The target is a bacterial toxin of the RelE/ParE family, from a type II toxin-antitoxin system. Its binding site is a largely helical surface bordered by loops, and the binder is a 122-residue nanobody.

Target sequence: MIRSYRDRQARRIAERRRVRKFPEDIQIRAQIKLMILNNAKSLEDLRKPPGNRLEALTGDRTGQHSIRINDQWRICFVWSGEDAYDVEIVDYH

Starting nanobody: EVQLVESGGGVVQPGGSLRLSCAASGFTSSILGMYWYRQAAGIERELIASILIDGSIWYVDSVKGRFTISRDNSENTMYLQMNSLRAEDTGLYYCAAITEDPSAPDGMRKYWGQGTLVTVSS

Predicted complex (target, then binder):
Amino acid sequence: MIRSYRDRQARRIAERRRVRKFPEDIQIRAQIKLMILNNAKSLEDLRKPPGNRLEALTGDRTGQHSIRINDQWRICFVWSGEDAYDVEIVDYH
Amino acid sequence: EVQLVESGGGVVQPGGSLRLSCAASGFTSSILGMYWYRQAAGIERELIASILIDGSIWYVDSVKGRFTISRDNSENTMYLQMNSLRAEDTGLYYCAAITEDPSAPDGMRKYWGQGTLVTVSS
């Protein structure tokens, strides 16, 4: 379950509010991925569907995981217990 | 063959009601979300309502309190109950669905129906 957001845009998308930064199609896809993250009970749940491409992050983001929105955007988060924290939408080129 | 087929459009007077249906067939993956769009002549398609697989629902402000989206998972059919119709609701109504698709670049694939026409006029 999502317990906190690191950025305001991720929170707004989860609340089904308009965010002008993203094309509507990307915002819709992000909403679906946030729904999946909110309903997950474990990291293993996030491996399905495989299009999430669940990844443990390294470097400056060590301790975080990500799932993909598309080729450019990911949702990054800290997983603890059954919950996700510091949820953020990040631009990955 | 994956198909989305809308039905239930027609001509109605202002203040009237219509119920649209979107029947989904040929999907091998779960449908993660279903969507209603409308398009008035000469303008871009507008998302007006959505229902996600977890049952969460959203409406654009211009239809809140008048339109109700629902989904019958046993028949893979989505509905849009449209009440208190206005002339500005006139347009072509499309349904769309998003499924998991590992072969797609973003892991999801969007499908569109052909549309059903709603005309609100006296």

None of these binders was made or assayed; structures and binding effects alike are computed. Numbering is sequential along each chain and follows no antibody scheme.

At the start, binder L32, Y35, L47, I98 and M108 cover target I28, R29, I32 and K33. The second complementarity-determining region (CDR2) meets target R16, M35 and N39. In CDR3, binder E100 rests on target P49, while binder D106 and K110 form salt bridges with target R29 and D25, respectively. Each round mutates the parent, the best design so far.

In round 1, R109->E yields a binder predicted to grip the target about as firmly as the parent does. Neither residue keeps a lasting target contact at this CDR3 position, which probably explains why reversing the charge matters so little. The parent is retained.

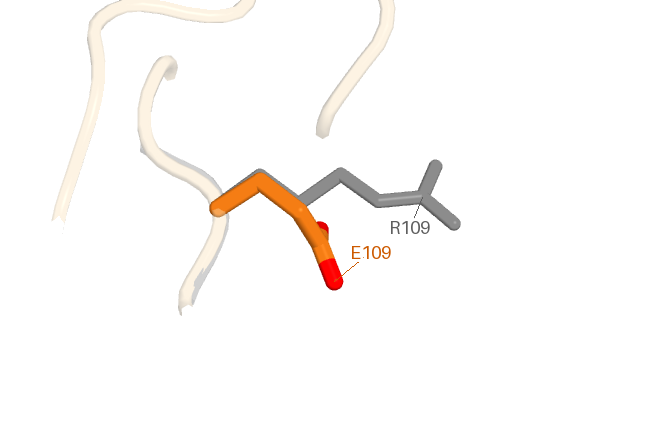
R109->E, with the old side chain in gray and the new in orange; target residues, blue in other close-ups, are too distant to be drawn. Each close-up shows one of several predicted models, with close polar atoms joined by dashes; the text goes by what most predictions agree on, which may be fewer bonds.

The predicted consequence of P102->T in round 2 is preserved binding. The CDR3 proline has no persistent partner, whereas threonine rests against target P50. The added contact brings no evident advantage, and the mutation is not kept.

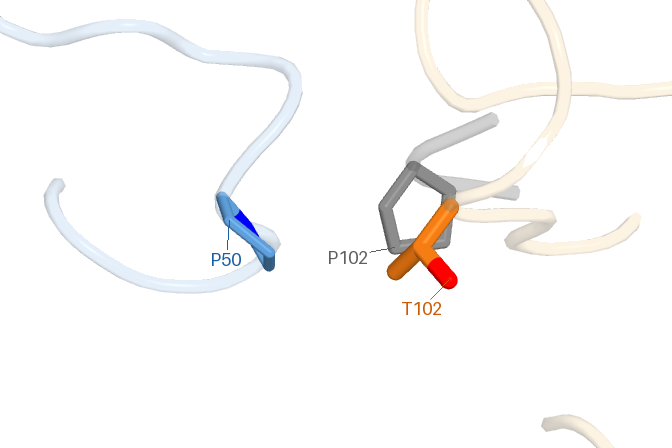
P102->T beside target P50.

With Y35->M + D54->H in round 3, modelled binding gets worse. In CDR1, binder Y35 lies against target I28, which methionine only grazes. In CDR2, histidine keeps the aspartate's contact with target M35 and hydrogen bond to target N39. Binder L52 and S56 gain contacts with target Q31 and R16, respectively. Poorer coverage of I28 may be responsible, but this round cannot separate the mutations. Both are dropped.

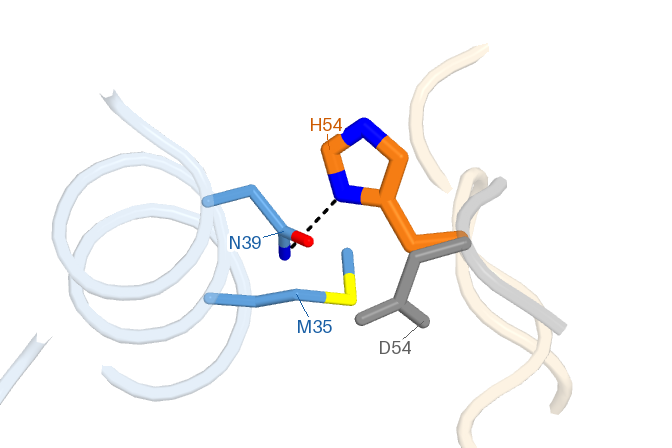
D54->H with target M35 and N39.

In round 4, Y35->M alone yields a binder expected to hold the target less firmly than the parent. Here methionine does reach target I28. Binder S50 loses its hydrogen bond to target R16, although binder L52 and S56 gain packing. A flexible chain apparently substitutes poorly for the broad, rigid ring, and tyrosine stays.

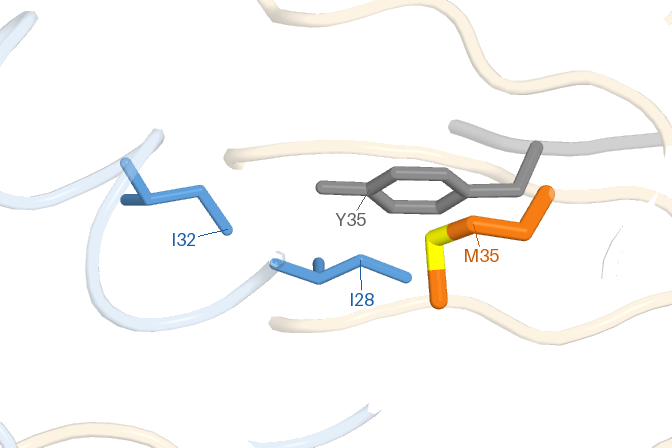
Y35->M with target I28 and I32.

The computed result of I98->L + P105->G in round 5 is essentially unchanged binding. Leucine leans on target R29 where isoleucine met I32, and binder position 105 only skims the target with either residue. In the binder framework, Y37 gains a hydrogen bond to target E24 while L47 leaves target I28. These exchanges may offset each other, and the parent stands.

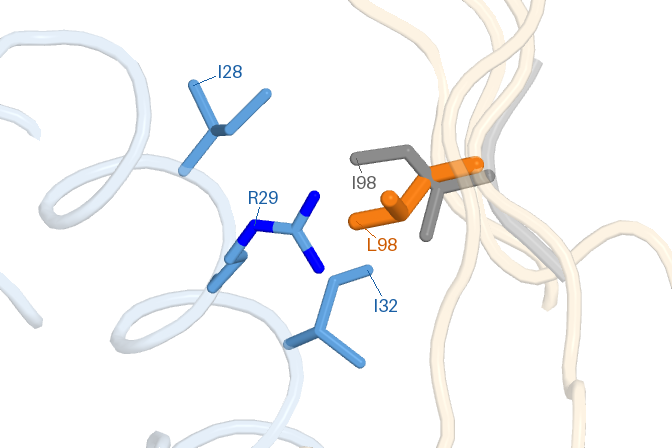
I98->L with target I28, R29 and I32.

For M108->L in round 6, predicted binding stays where it was. Leucine covers target R29, I32 and K33 as methionine does, suggesting that either hydrophobic chain suits this CDR3 position. A backbone hydrogen bond to R29 appears, and binder D106 loses contact with target N70. Methionine is retained.

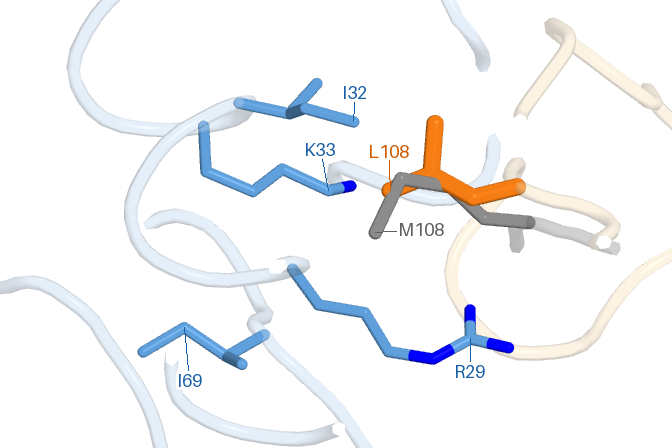
M108->L among target R29, I32, K33 and I69.

In round 7, I53->A gives a binder whose modelled grip matches the parent's. Alanine still touches target M35 from CDR2, so the extra bulk of isoleucine seems dispensable. The mutation is not carried forward.

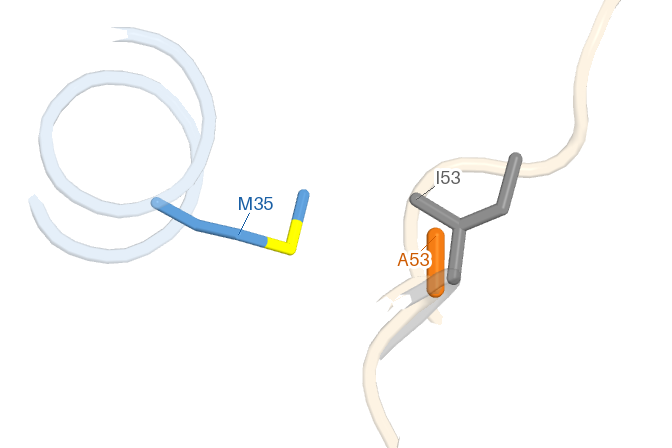
I53->A beside target M35.

The expected consequence of T99->P in round 8 is preserved binding. Neither CDR3 residue engages the target consistently, and the loop appears to tolerate the backbone restriction that proline imposes. The parent is unchanged.

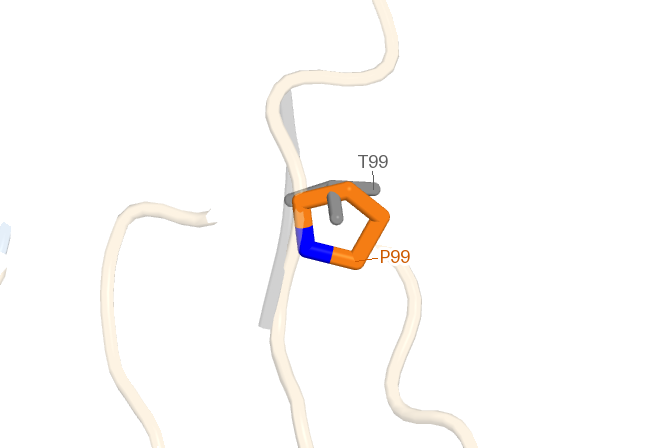
T99->P, with no target residue near enough to be drawn.

With I98->Y in round 9, predicted binding gets better. Where isoleucine meets only target I32, tyrosine spans target I28, R29 and I32 and hydrogen-bonds to D25. A broad ring with a polar tip plausibly suits this helix, where nonpolar surface adjoins a carboxylate. The gain comes despite the loss of binder L47's contact with I28 and binder K110's salt bridge with D25. This design becomes the parent.

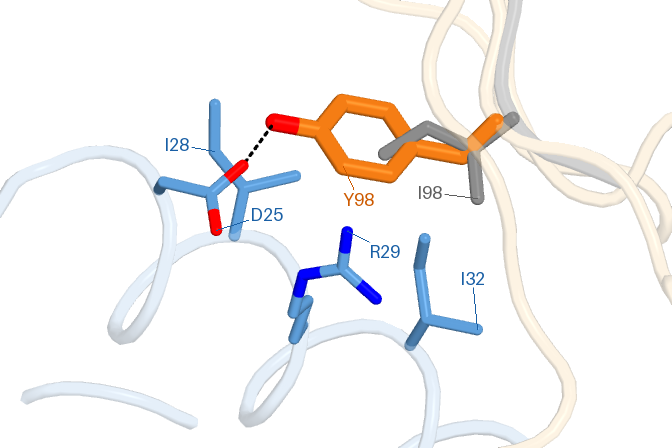
I98->Y with target D25, I28, R29 and I32.

In round 10, I53->V + E100->Y yields a binder computed to grip less firmly than the parent. Valine keeps the contact with target M35, and tyrosine that with target P49. Backbone hydrogen bonds shift: binder P105 gains one to target R53, and binder M108 loses one to target R29. Since position 53 tolerates alanine, the bulky, uncharged ring at 100 is the likelier cause, though it is not tested alone. Neither mutation is kept.

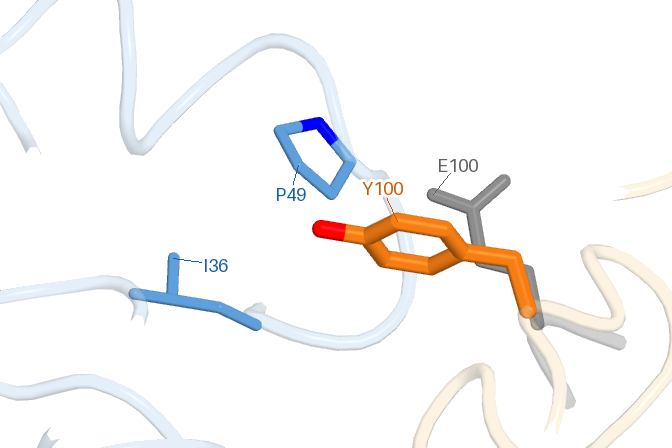
E100->Y with target I36 and P49.

The predicted consequence of T99->V + E100->D in round 11 is strengthened binding. Binder position 99 still lacks a stable target contact. Aspartate keeps the glutamate's packing against target P49 and adds a hydrogen bond to the backbone of target G51. Binder L32 also reaches P49, although binder D106 now sits near the like-charged target D71. The shorter acid may place its carboxylate better against the loop, but a contribution from valine cannot be excluded. Both mutations enter the parent.

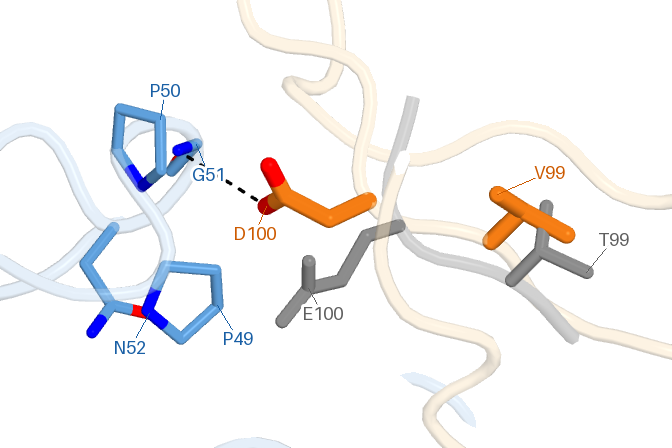
T99->V + E100->D with target P49, P50, G51 and N52.

For L32->Y in round 12, modelled binding gets worse. This CDR1 tyrosine retains leucine's contacts with target I32 and P49 and extends to target I36, but binder D100 loses its hydrogen bond to target G51. The larger ring may disturb that neighbouring bond at a cost exceeding the value of the extra packing. Leucine stays.

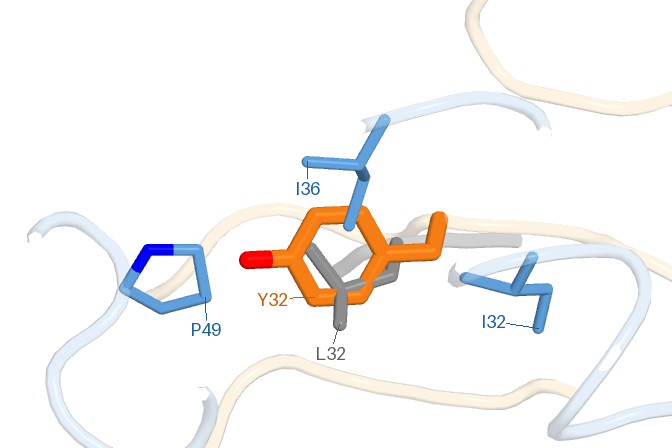
L32->Y with target I32, I36 and P49.

In round 13, K110->P produces a binder predicted to hold the target less firmly than the parent. By now this CDR3 lysine only brushes target D25 and R29, and proline brushes R29 alone. Binder Y37, L52 and D106 even gain packing, so the contacts do not explain the result. Proline may strain the base of the loop, and it is not kept.

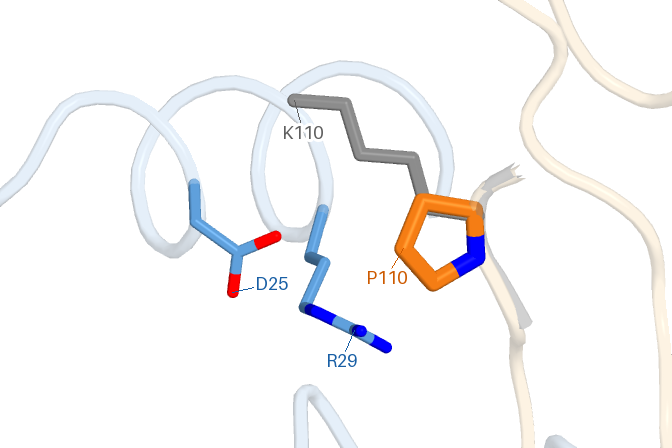
K110->P with target D25 and R29.

The computed effect of A104->S in round 14 is strengthened binding. Alanine has no regular partner, whereas serine hydrogen-bonds through its backbone to target R53. Binder P105 settles against target D71, and binder D106 no longer holds its negative charge close to that aspartate. Because the new bond uses the backbone, serine probably acts by adjusting the shape of CDR3. The mutation joins the parent.

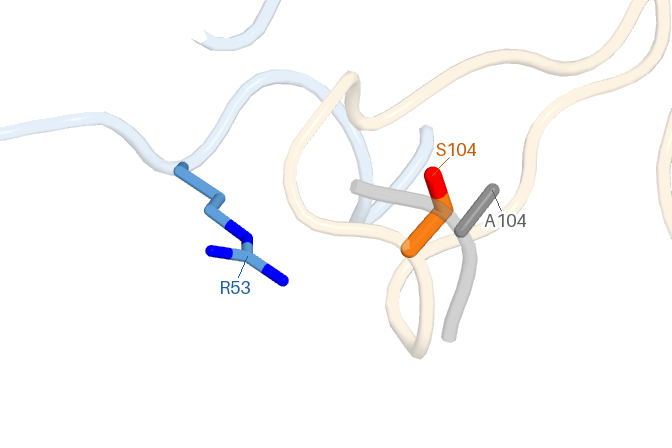
A104->S beside target R53.

With D100->S + D106->G in round 15, predicted binding gets far worse. In the parent, binder D100 engages target P49 and G51, while binder D106 lies against target N70 and hydrogen-bonds to the backbone of D71. The mutant adopts a different pose, with serine grazing target E15 and the glycine backbone bonding to target Y5. One or both aspartates probably anchor CDR3, and both are retained.

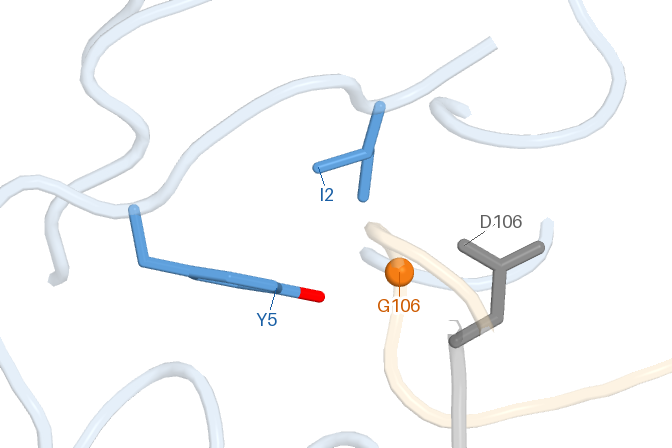
D106->G with target I2 and Y5, the old binder superimposed on the new pose.

In round 16, Y98->T yields a binder expected to grip less firmly than the parent. Threonine reaches only target I32, giving up the packing against target I28 and R29 and the hydrogen bond to D25. Binder Y37 also loses its bond to target E24. A hydroxyl on a short side chain apparently cannot replace tyrosine's reach and surface, so tyrosine stays.

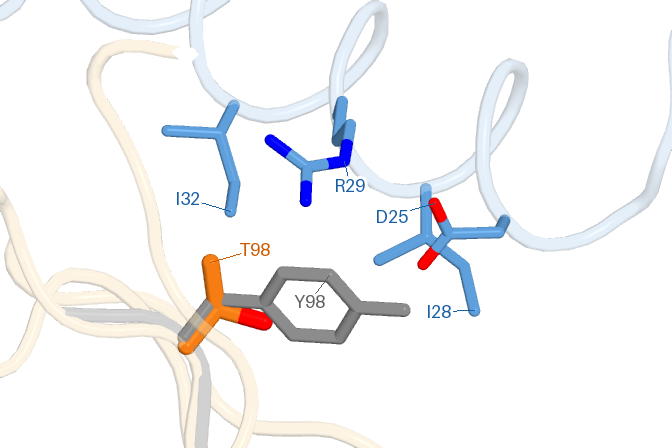
Y98->T with target D25, I28, R29 and I32.

The modelled consequence of P102->E in round 17 is preserved binding. Both residues rest on target P50 and hydrogen-bond through the backbone to target R53. As with threonine earlier, side-chain identity seems to matter little here. The parent stands.

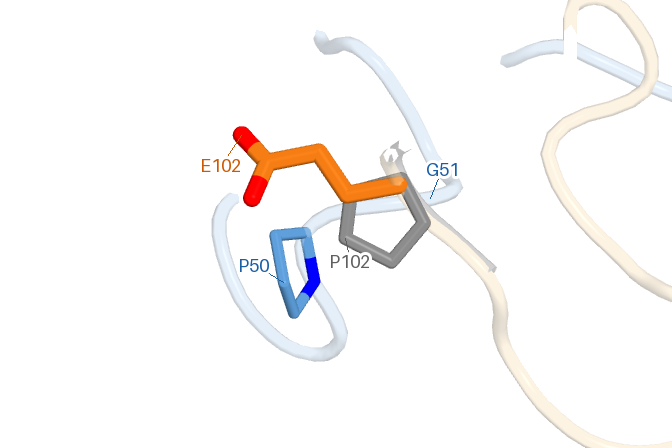
P102->E with target P50 and G51.

For W58->E in round 18, predicted binding stays about where it was. Glutamate lies against target R16 as the CDR2 tryptophan does, while binder S50 loses its hydrogen bond to that arginine. Attraction between opposite charges might compensate, although no salt bridge is seen. The mutation is not adopted.

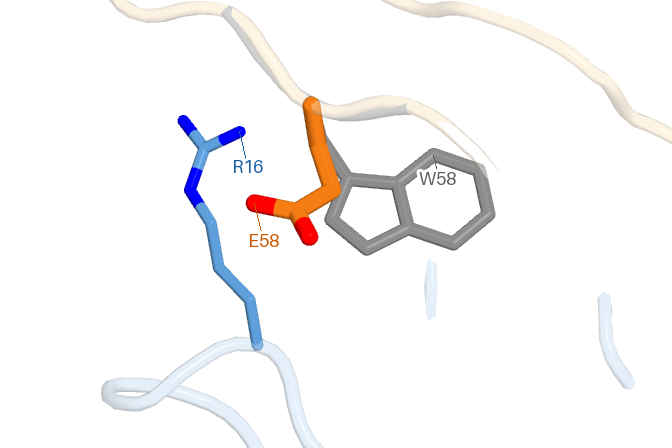
W58->E beside target R16.

The best design is that of round 14, carrying I98->Y + T99->V + E100->D + A104->S, all in CDR3. It is predicted to bind far better than the starting nanobody, and its interface is modelled with confidence.

Final nanobody: EVQLVESGGGVVQPGGSLRLSCAASGFTSSILGMYWYRQAAGIERELIASILIDGSIWYVDSVKGRFTISRDNSENTMYLQMNSLRAEDTGLYYCAAYVDDPSSPDGMRKYWGQGTLVTVSS

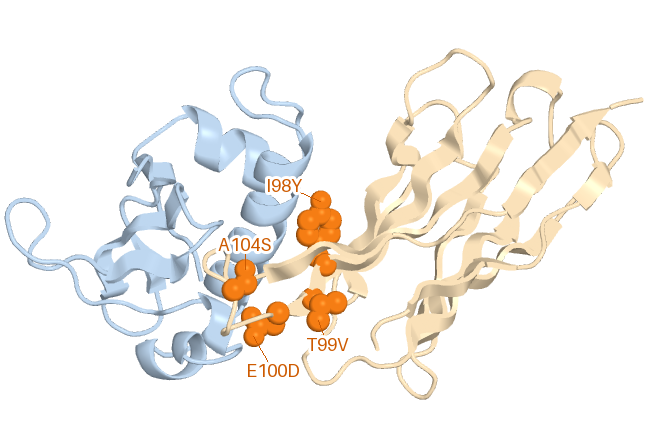
The final complex, with the target in pale blue, the binder in pale orange and the side chains that differ from the start as orange spheres.

Against this target, the predictions favor hydrophobic coverage of the helix around target I28 and I32, together with hydrogen bonds to the adjoining loops. On the helix, they favor tyrosine at binder position 98, which also reaches target D25, tyrosine over methionine at binder 35, leucine over tyrosine at binder 32, and methionine or leucine at binder 108. At the loops, they favor binder D100, introduced with V99, against the backbone of target G51, serine at binder 104 near target R53, and the D100 and D106 pair left in place. CDR2 supplies contacts with target R16, M35 and N39, while binder positions 53, 58, 102 and 109 tolerate the single substitutions tried.

The predictions argue against shrinking binder residue 98, placing proline at 110, possibly placing a large ring at 100, and above all removing the aspartates at 100 and 106 together. Extra contact alone does not reliably improve computed binding, so each new side chain is best judged along with the neighbouring bonds it preserves or displaces.